Substitutions in a minibinder against a UspA domain protein

The target is a UspA domain protein from Natrialbaceae.

Target sequence: MSRILVPFDDSERAREALEYAVNLFPDGEFVALTVVDTSSVPAIPNTASGDEDEVSETVERVFGDVEERLAVPERIAAERGVPIETQTRLGAPTQEIVEFAETEAVDHIVMGSHGRSGVKRFLLGSVAEVVVRHSPVPVTVVR

Starting binder sequence: SYMKGITYEEAIEVVRELNEEFRESGKFAFAINADADDPEEFDLVALELDENGDVIVMHFYNDFDLFMAFVDWIRQ

The predicted pose of the binder on its target:
């Protein structure tokens, strides 16, 4: 009955957060959201220049692991016999997570304490800290 | 340690209400801090924020009465 958003970047902490969510809410509706971070990439090359090699290299750099990342939450959910929806957004992770929660009928966010960039000196990574501050719904941070 | 005095489902609603209450001031945000290895272990967390939104202090509670005493104090 609850619609639970799990931001997913294929870090160990994101996997643990998803496992935590499905164990805690066995009848929940789960959405794994992968955000392809385009906020730190120079503008995606416009093909007006005609340099297909540069465009292909940029696309691969930015998007190349998305299919693999989306397969992981599907495997975790399948192993536990629960359905999961997977979604992808482009943009800044904090903005896209909060906007998704605002517009997609999310009741609760369950997320890892830190992402793929490793462990911060504090309990929260920068994405989790901003999401907690701006989320329209309760956030559980899994350590 | 296990949370005393409130269930996880109740904690979700408390956090929702407190974030609504404190949103305009921007001085505090609230969350649940859970243990990946034990679904029954969690803390209530208050993040105390500066003018730039950076966390100054994290306040952790595993006792709901103590958490609400803190909340009542910052309401003053």
């Amino acid at each position: 009955m609850s619609r639970i958003l799990v931001p997913f970047d294929d870090s160990e902490r994101a996997r643990e957060a998803l496992e935590y969510a499905v164990n805690l809410f066995p009848d929940g509706e789960f959405v794994a959201l992968t955000v392809v971070d385009t906020s730190s990439v120079p503008a995606i090359p416009n093909t007006a220049s005609g340099d297909e090699d540069e465009v292909s290299e940029t696309v691969e750099r930015v998007f190349g692991d998305v299919e693999e990342r989306l397969a992981v939450p599907e495997r975790i959910a399948a192993e536990r016999g629960v359905p999961i929806e997977t979604q992808t957004r482009l943009g800044a992770p904090t903005q896209e997570i909060v906007e998704f929660a605002e517009t997609e009928a999310v009741d609760h966010i369950v997320m890892g304490s830190h992402g793929r960039s490793g462990v911060k000196r504090f309990l929260l990574g920068s994405v989790a800290e901003v999401v907690v501050r701006h989320s329209p719904v309760p956030v559980t941070v899994v350590r | 340690s296990y949370m005393k005095g409130i269930t996880y489902e109740e904690a979700i609603e408390v956090v929702r209400e407190l974030n609504e209450e404190f949103r305009e001031s921007g001085k505090f945000a609230f969350a649940i801090n859970a243990d990946a290895d034990d679904p029954e272990e969690f803390d209530l967390v208050a993040l105390e924020l500066d003018e730039n939104g950076d966390v100054i202090v994290m306040h952790f509670y595993n006792d709901f009465d103590l958490f609400m005493a803190f909340v009542d104090w910052i309401r003053q």

All structures here are computed rather than measured, so every effect on binding is a prediction.

Trial 1 changes binder alanine 34 to isoleucine. In predicted binding, this is neither a gain nor a loss relative to the starting design, which serves as the reference until a variant improves on it. Ala34, in the first strand, rests against target Tyr20 and forms backbone hydrogen bonds with target Val141 and Arg143. The variant docks differently, leaving Ile34 without a consistent partner, and is not kept.

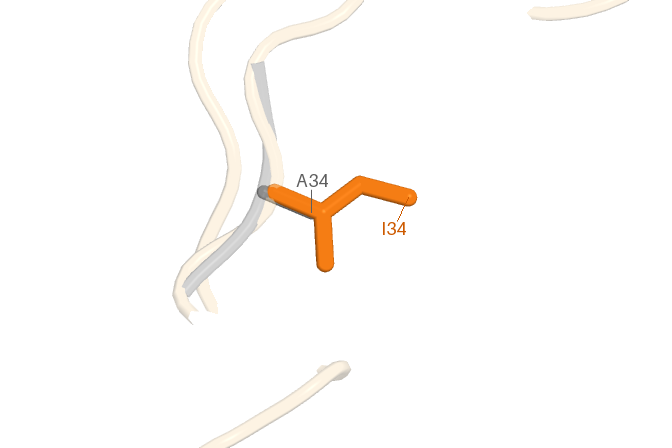
Alanine 34 to isoleucine, with the old side chain gray and the new one orange; target residues, blue in close-ups, are too distant to appear here. Each close-up shows one of several predicted models, with close polar atoms joined by dashes; a bond that most other predictions lack is treated as absent in the text.

Trial 2 changes binder aspartate 35 to asparagine. Put simply, the binder is predicted to stick just as before. Both side chains only graze target Tyr20 and Arg143 from this loop position, so the negative charge seems dispensable. Binder Met58 loses its contact with target Leu123 at no evident cost. The reference stays.

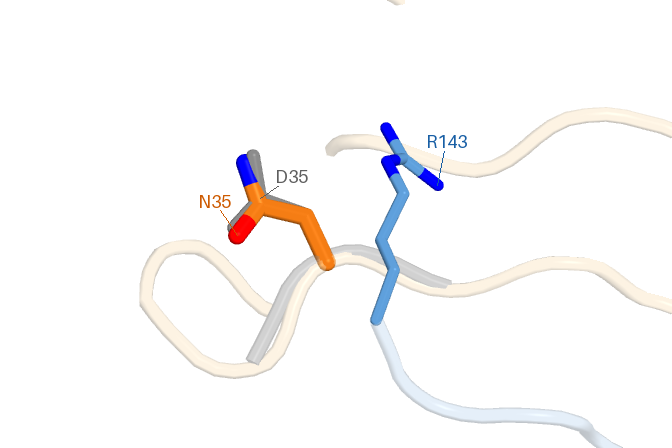
Aspartate 35 to asparagine, with target Arg143.

In trial 3, with binder phenylalanine 60 changed to valine, predicted affinity falls. The variant cannot be placed reliably on the target. Phe60, in the third strand, has no persistent target contact in the reference, so the contacts do not explain the loss. Phenylalanine is retained.

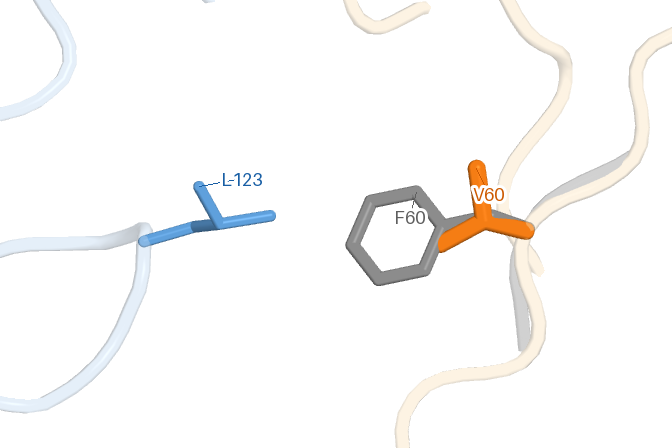
Phenylalanine 60 to valine, overlaid near target Leu123.

Trial 4 modifies the binder by changing asparagine 33 to proline, and its predicted affinity drops. Asn33 hydrogen-bonds to target Arg143 through both backbone and side chain, whereas the variant finds no convincing binding arrangement. Proline lacks an amide hydrogen and restricts the backbone, so it probably distorts the first strand where it pairs with the target. The substitution is discarded.

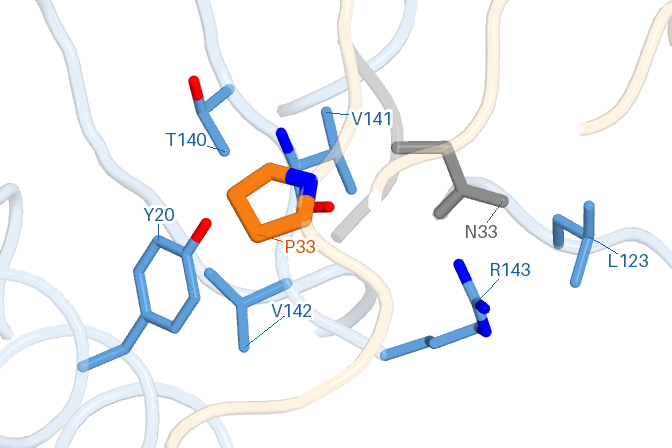
Asparagine 33 to proline, overlaid near target Thr140, Val141, Val142 and Arg143.

Trial 5 changes binder alanine 34 to valine. In terms of modelled binding, it is level with the reference. As with isoleucine, the binder sits differently, and residue 34 gives up its contact with target Tyr20 and its backbone pairing. The contacts do not show why this costs nothing. The reference is unchanged.

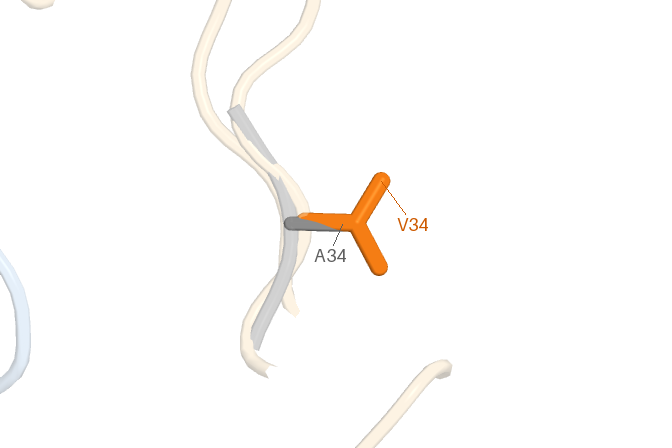
Alanine 34 to valine, overlaid, with no target residue near enough to draw.

Trial 6 changes binder asparagine 33 to aspartate, which is predicted to make the binder stick far more tightly. The hydrogen bonds from Asn33 to target Arg143 give way to a salt bridge, with Asp33 also lying against the arginine. The two side chains are nearly the same size, so charge complementarity is the likely source of the gain, which comes even though binder Leu47 loses contact with target Leu124. This variant becomes the reference.

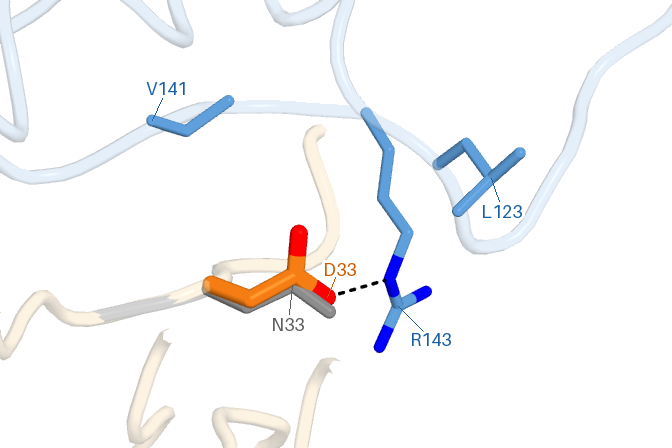
Asparagine 33 to aspartate, with target Leu123, Val141 and Arg143.

In trial 7, with binder alanine 34 to valine introduced beside Asp33, predicted affinity rises. Val34 keeps the contact with target Tyr20 and the backbone bonds to target Val141 and Arg143, and binder Pro39 now meets that tyrosine too. Valine suits a strand and offers more nonpolar surface than alanine. It brings no gain in trial 5, so Asp33 may hold the strand where valine can be useful. The new reference carries both substitutions.

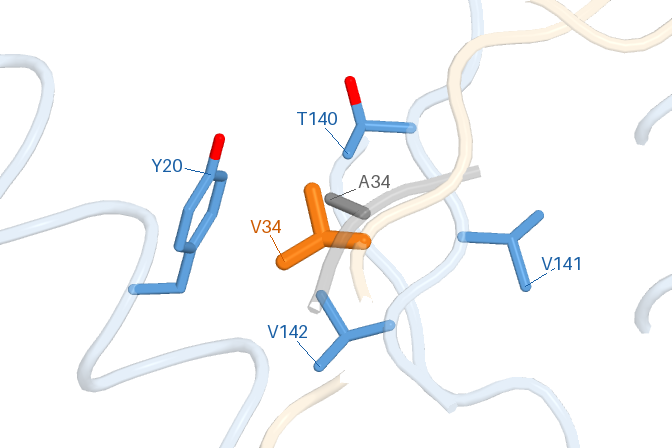
Alanine 34 to valine, with target Tyr20, Thr140, Val141 and Val142.

Trial 8 alters the binder by changing aspartate 35 to alanine, and its computed affinity falls sharply. Asp35 only brushes target Arg143, yet the variant has no dependable placement on the target. Since asparagine is tolerated here in the starting design, a short polar side chain may help shape the loop after the first strand. Asp35 stays.

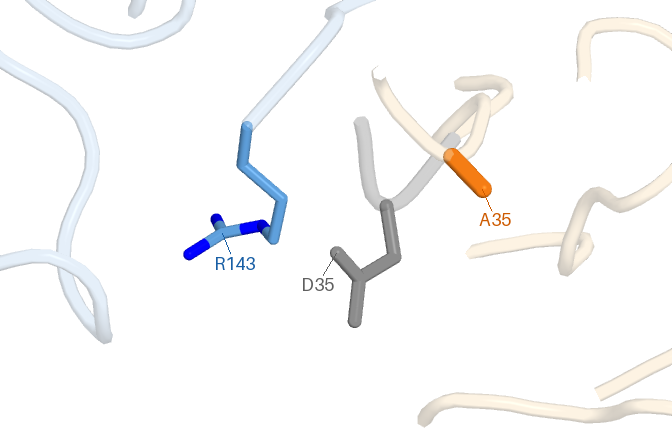
Aspartate 35 to alanine, overlaid near target Arg143.

Trial 9 changes binder aspartate 37 to glutamate. For predicted binding, this is neither a step forward nor a step back. Neither residue engages the target consistently from this loop, so a longer side chain of the same charge apparently has nothing to reach. Aspartate is kept.

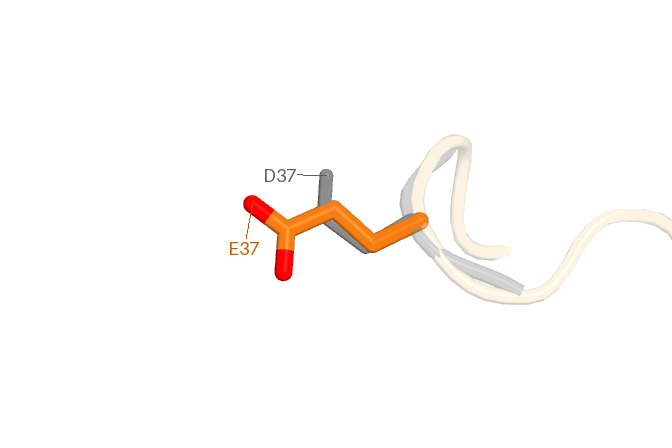
Aspartate 37 to glutamate, with no target residue close enough to show.

Trial 10 changes binder alanine 31 to leucine, and the binder is expected to hold on about as tightly as before. Ala31, in the first strand, touches target Val132. Leucine also reaches target Val141, and binder Leu47 regains target Leu124. This hydrophobic patch seems to have room for more bulk without rewarding it, and the reference stands.

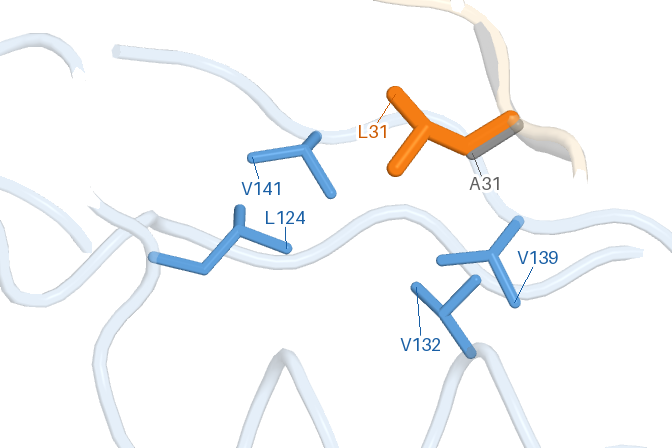
Alanine 31 to leucine, with target Leu124, Val132, Val139 and Val141.

In trial 11, with binder phenylalanine 60 changed to aspartate, predicted affinity holds steady. Phe60 makes only glancing contact with target Arg143 in this reference, while Asp60 forms a salt bridge to it. The arginine already pairs with binder Asp33, which may be why another acid adds little. Phe60 remains.

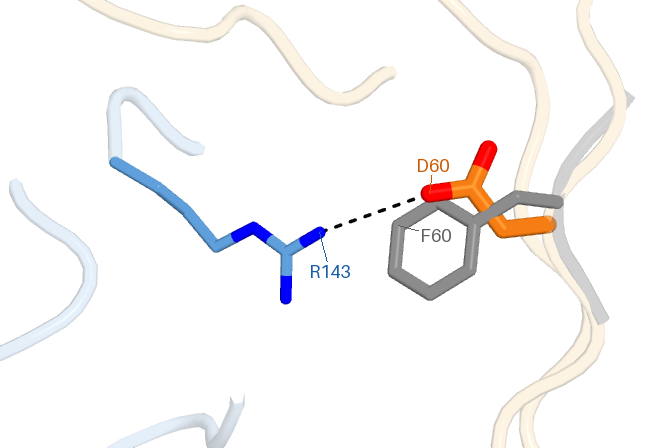
Phenylalanine 60 to aspartate, with target Arg143.

Trial 12 modifies the binder through two substitutions, tyrosine 8 to valine and isoleucine 32 to methionine, and its predicted affinity falls steeply. From the first helix, Tyr8 lies against target Tyr20, Leu24, Phe25 and Thr140 and hydrogen-bonds to target His108 and Thr140. The small, nonpolar valine keeps only Leu24. In the first strand, Met32 preserves isoleucine's backbone bonds to target Val139 and Val141 and its contact with target Thr140. The visible losses are at position 8, but this trial cannot separate the two effects. Neither substitution is kept.

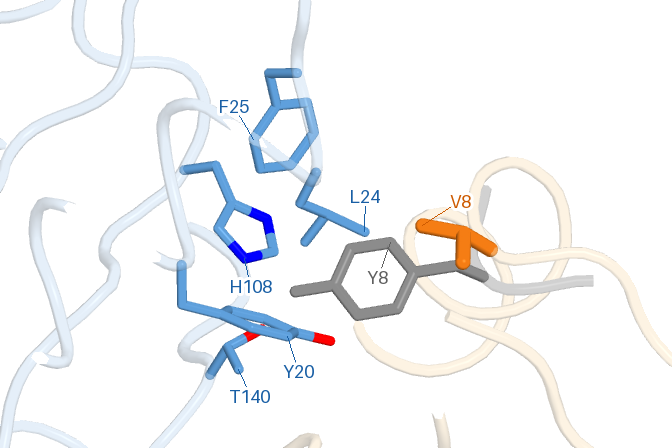
Tyrosine 8 to valine, with target Tyr20, Leu24, Phe25, His108 and Thr140.

Trial 13 changes binder isoleucine 12 to valine. In terms of predicted binding, it is a step backward from the reference. Ile12, in the first helix, nestles against target Phe25, His108 and Pro138. Valine is one carbon smaller and no longer reaches Phe25, which probably loosens the hydrophobic fit. Isoleucine stays.

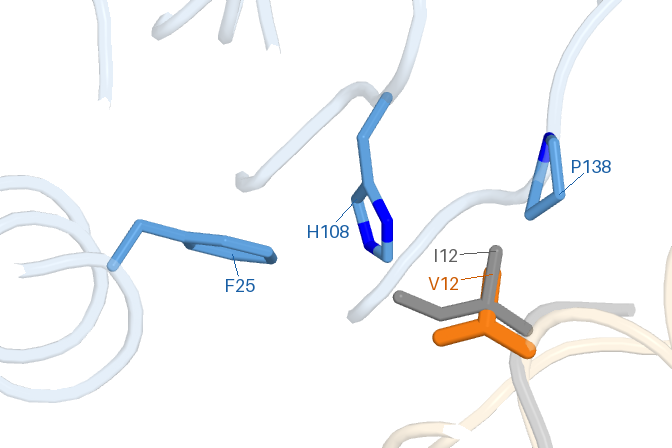
Isoleucine 12 to valine, with target Phe25, His108 and Pro138.

Trial 14 changes binder isoleucine 32 to methionine on its own. Put simply, the binder is predicted to stick much less tightly. It docks differently, and residue 32 loses its pairing with target Val139 and Val141 and its contact with target Thr140. Flexible, unbranched methionine may support this strand poorly. Because this substitution alone produces a large loss, trial 12 cannot establish how much binder Tyr8 contributes. The reference keeps Ile32.

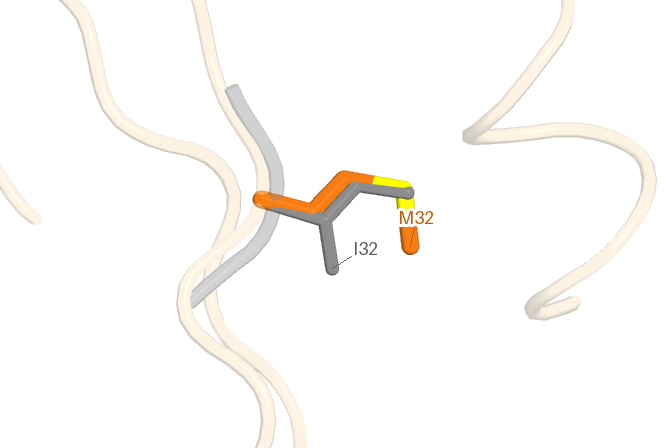
Isoleucine 32 to methionine, overlaid, with no target residue drawn.

In trial 15, with binder proline 39 to methionine and leucine 49 to phenylalanine introduced together, predicted affinity rises. Loop residue Pro39 touches target Tyr20, and the longer methionine spans both Tyr20 and Glu16. In the second strand, Phe49 lies against target Arg133 as leucine does, and an aromatic ring is generally a good partner for arginine. Elsewhere, binder Ser1 picks up target Tyr20, binder Ala29 shifts from target Arg133 to Val132, and binder Ala36 shifts from target Glu16 to Arg13. Either substitution or both could account for the gain, and both enter the reference.

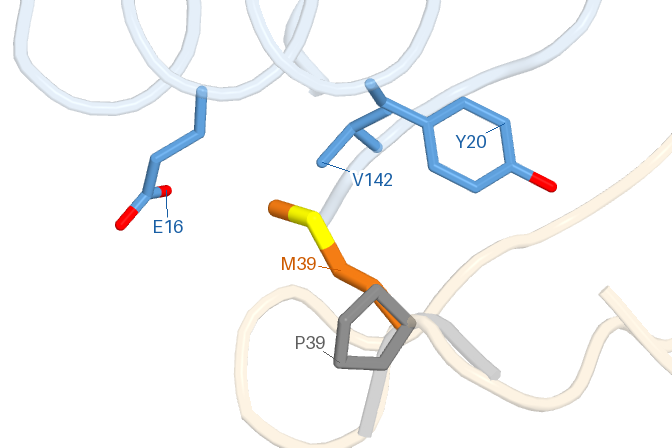
Proline 39 to methionine, with target Glu16, Tyr20 and Val142.

Trial 16 alters the binder by changing phenylalanine 30 to isoleucine, and its modelled affinity stays about level. Although this position is in the first strand, either side chain merely skims target Val132, which fits the lack of effect. The substitution is not carried forward.

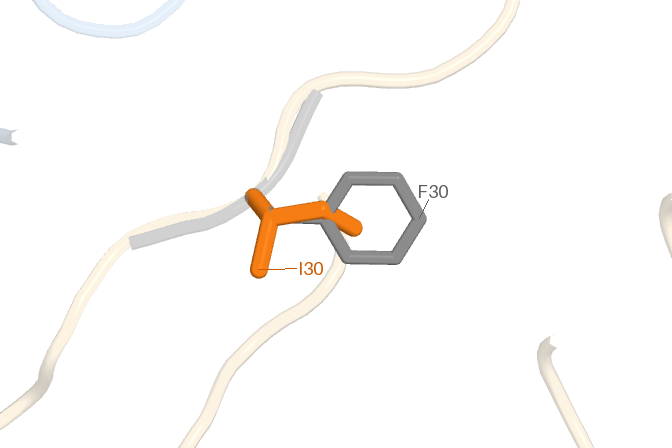
Phenylalanine 30 to isoleucine, with no target residue within drawing distance.

Trial 17 changes binder isoleucine 32 to leucine. In predicted binding, this is neither a gain nor a loss. Leu32 retains the backbone bonds to target Val139 and Val141 and still leans on target Thr140. Set beside methionine, the result suggests that the position prefers a branched aliphatic side chain, with the branch point mattering little. Ile32 is retained.

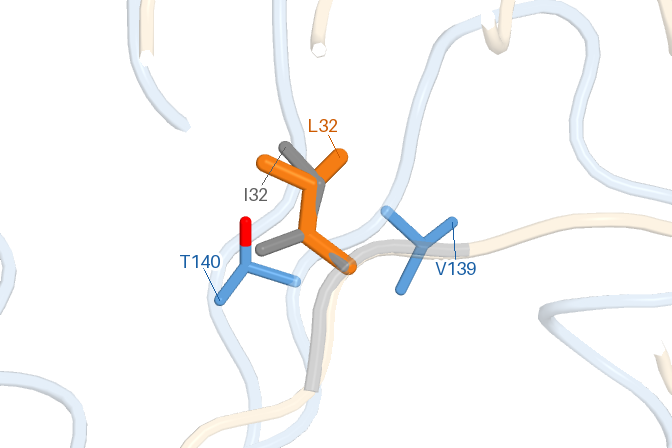
Isoleucine 32 to leucine, with target Val139 and Thr140.

Trial 18 changes binder arginine 23 to alanine, and the binder is expected to stick just as before. Arg23, in the first helix, has only a marginal contact with target Ser135, and alanine has no lasting contact, so the long charged side chain appears to add little to the interface. The reference is unchanged.

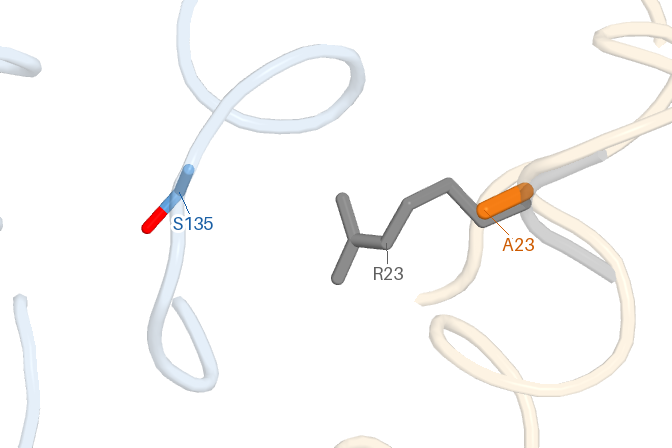
Arginine 23 to alanine, with target Ser135.

The best design is the one from trial 15, carrying asparagine 33 to aspartate, alanine 34 to valine, proline 39 to methionine and leucine 49 to phenylalanine. It is predicted to bind far better than the starting design, and its interface is modelled with confidence.

Final binder sequence: SYMKGITYEEAIEVVRELNEEFRESGKFAFAIDVDADDMEEFDLVALEFDENGDVIVMHFYNDFDLFMAFVDWIRQ

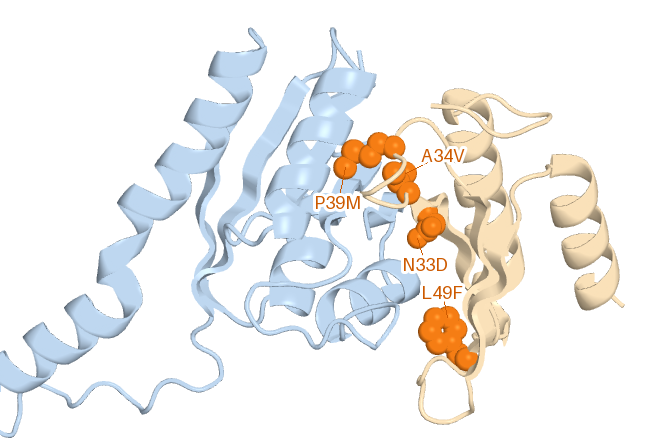
The whole final complex, with the target pale blue, the binder pale orange and the side chains that differ from the start as orange spheres.

Against this target, the predictions favor a binder strand whose residues 32 and 34 pair with the backbone of target Val139, Val141 and Arg143. That strand does best with isoleucine or leucine at 32, aspartate at 33 to meet target Arg143 and, once that acid is present, valine at 34 against target Tyr20. On the binder helix, position 12 favors isoleucine, long enough to reach target Phe25, while Tyr8 supplies broad packing and hydrogen bonds, though its separate worth is untested. Binder Met39, against target Glu16 and Tyr20, and binder Phe49, against target Arg133, are favored as a pair.

The predictions argue against methionine at binder position 32, proline at 33, alanine at 35, valine at 12 and, at least in the starting design, valine at 60. The results at 35 and 60 suggest that residues with little target contact can still matter. Extra contacts are not enough by themselves, since neither leucine at 31 nor a second acid aimed at target Arg143 improves predicted binding.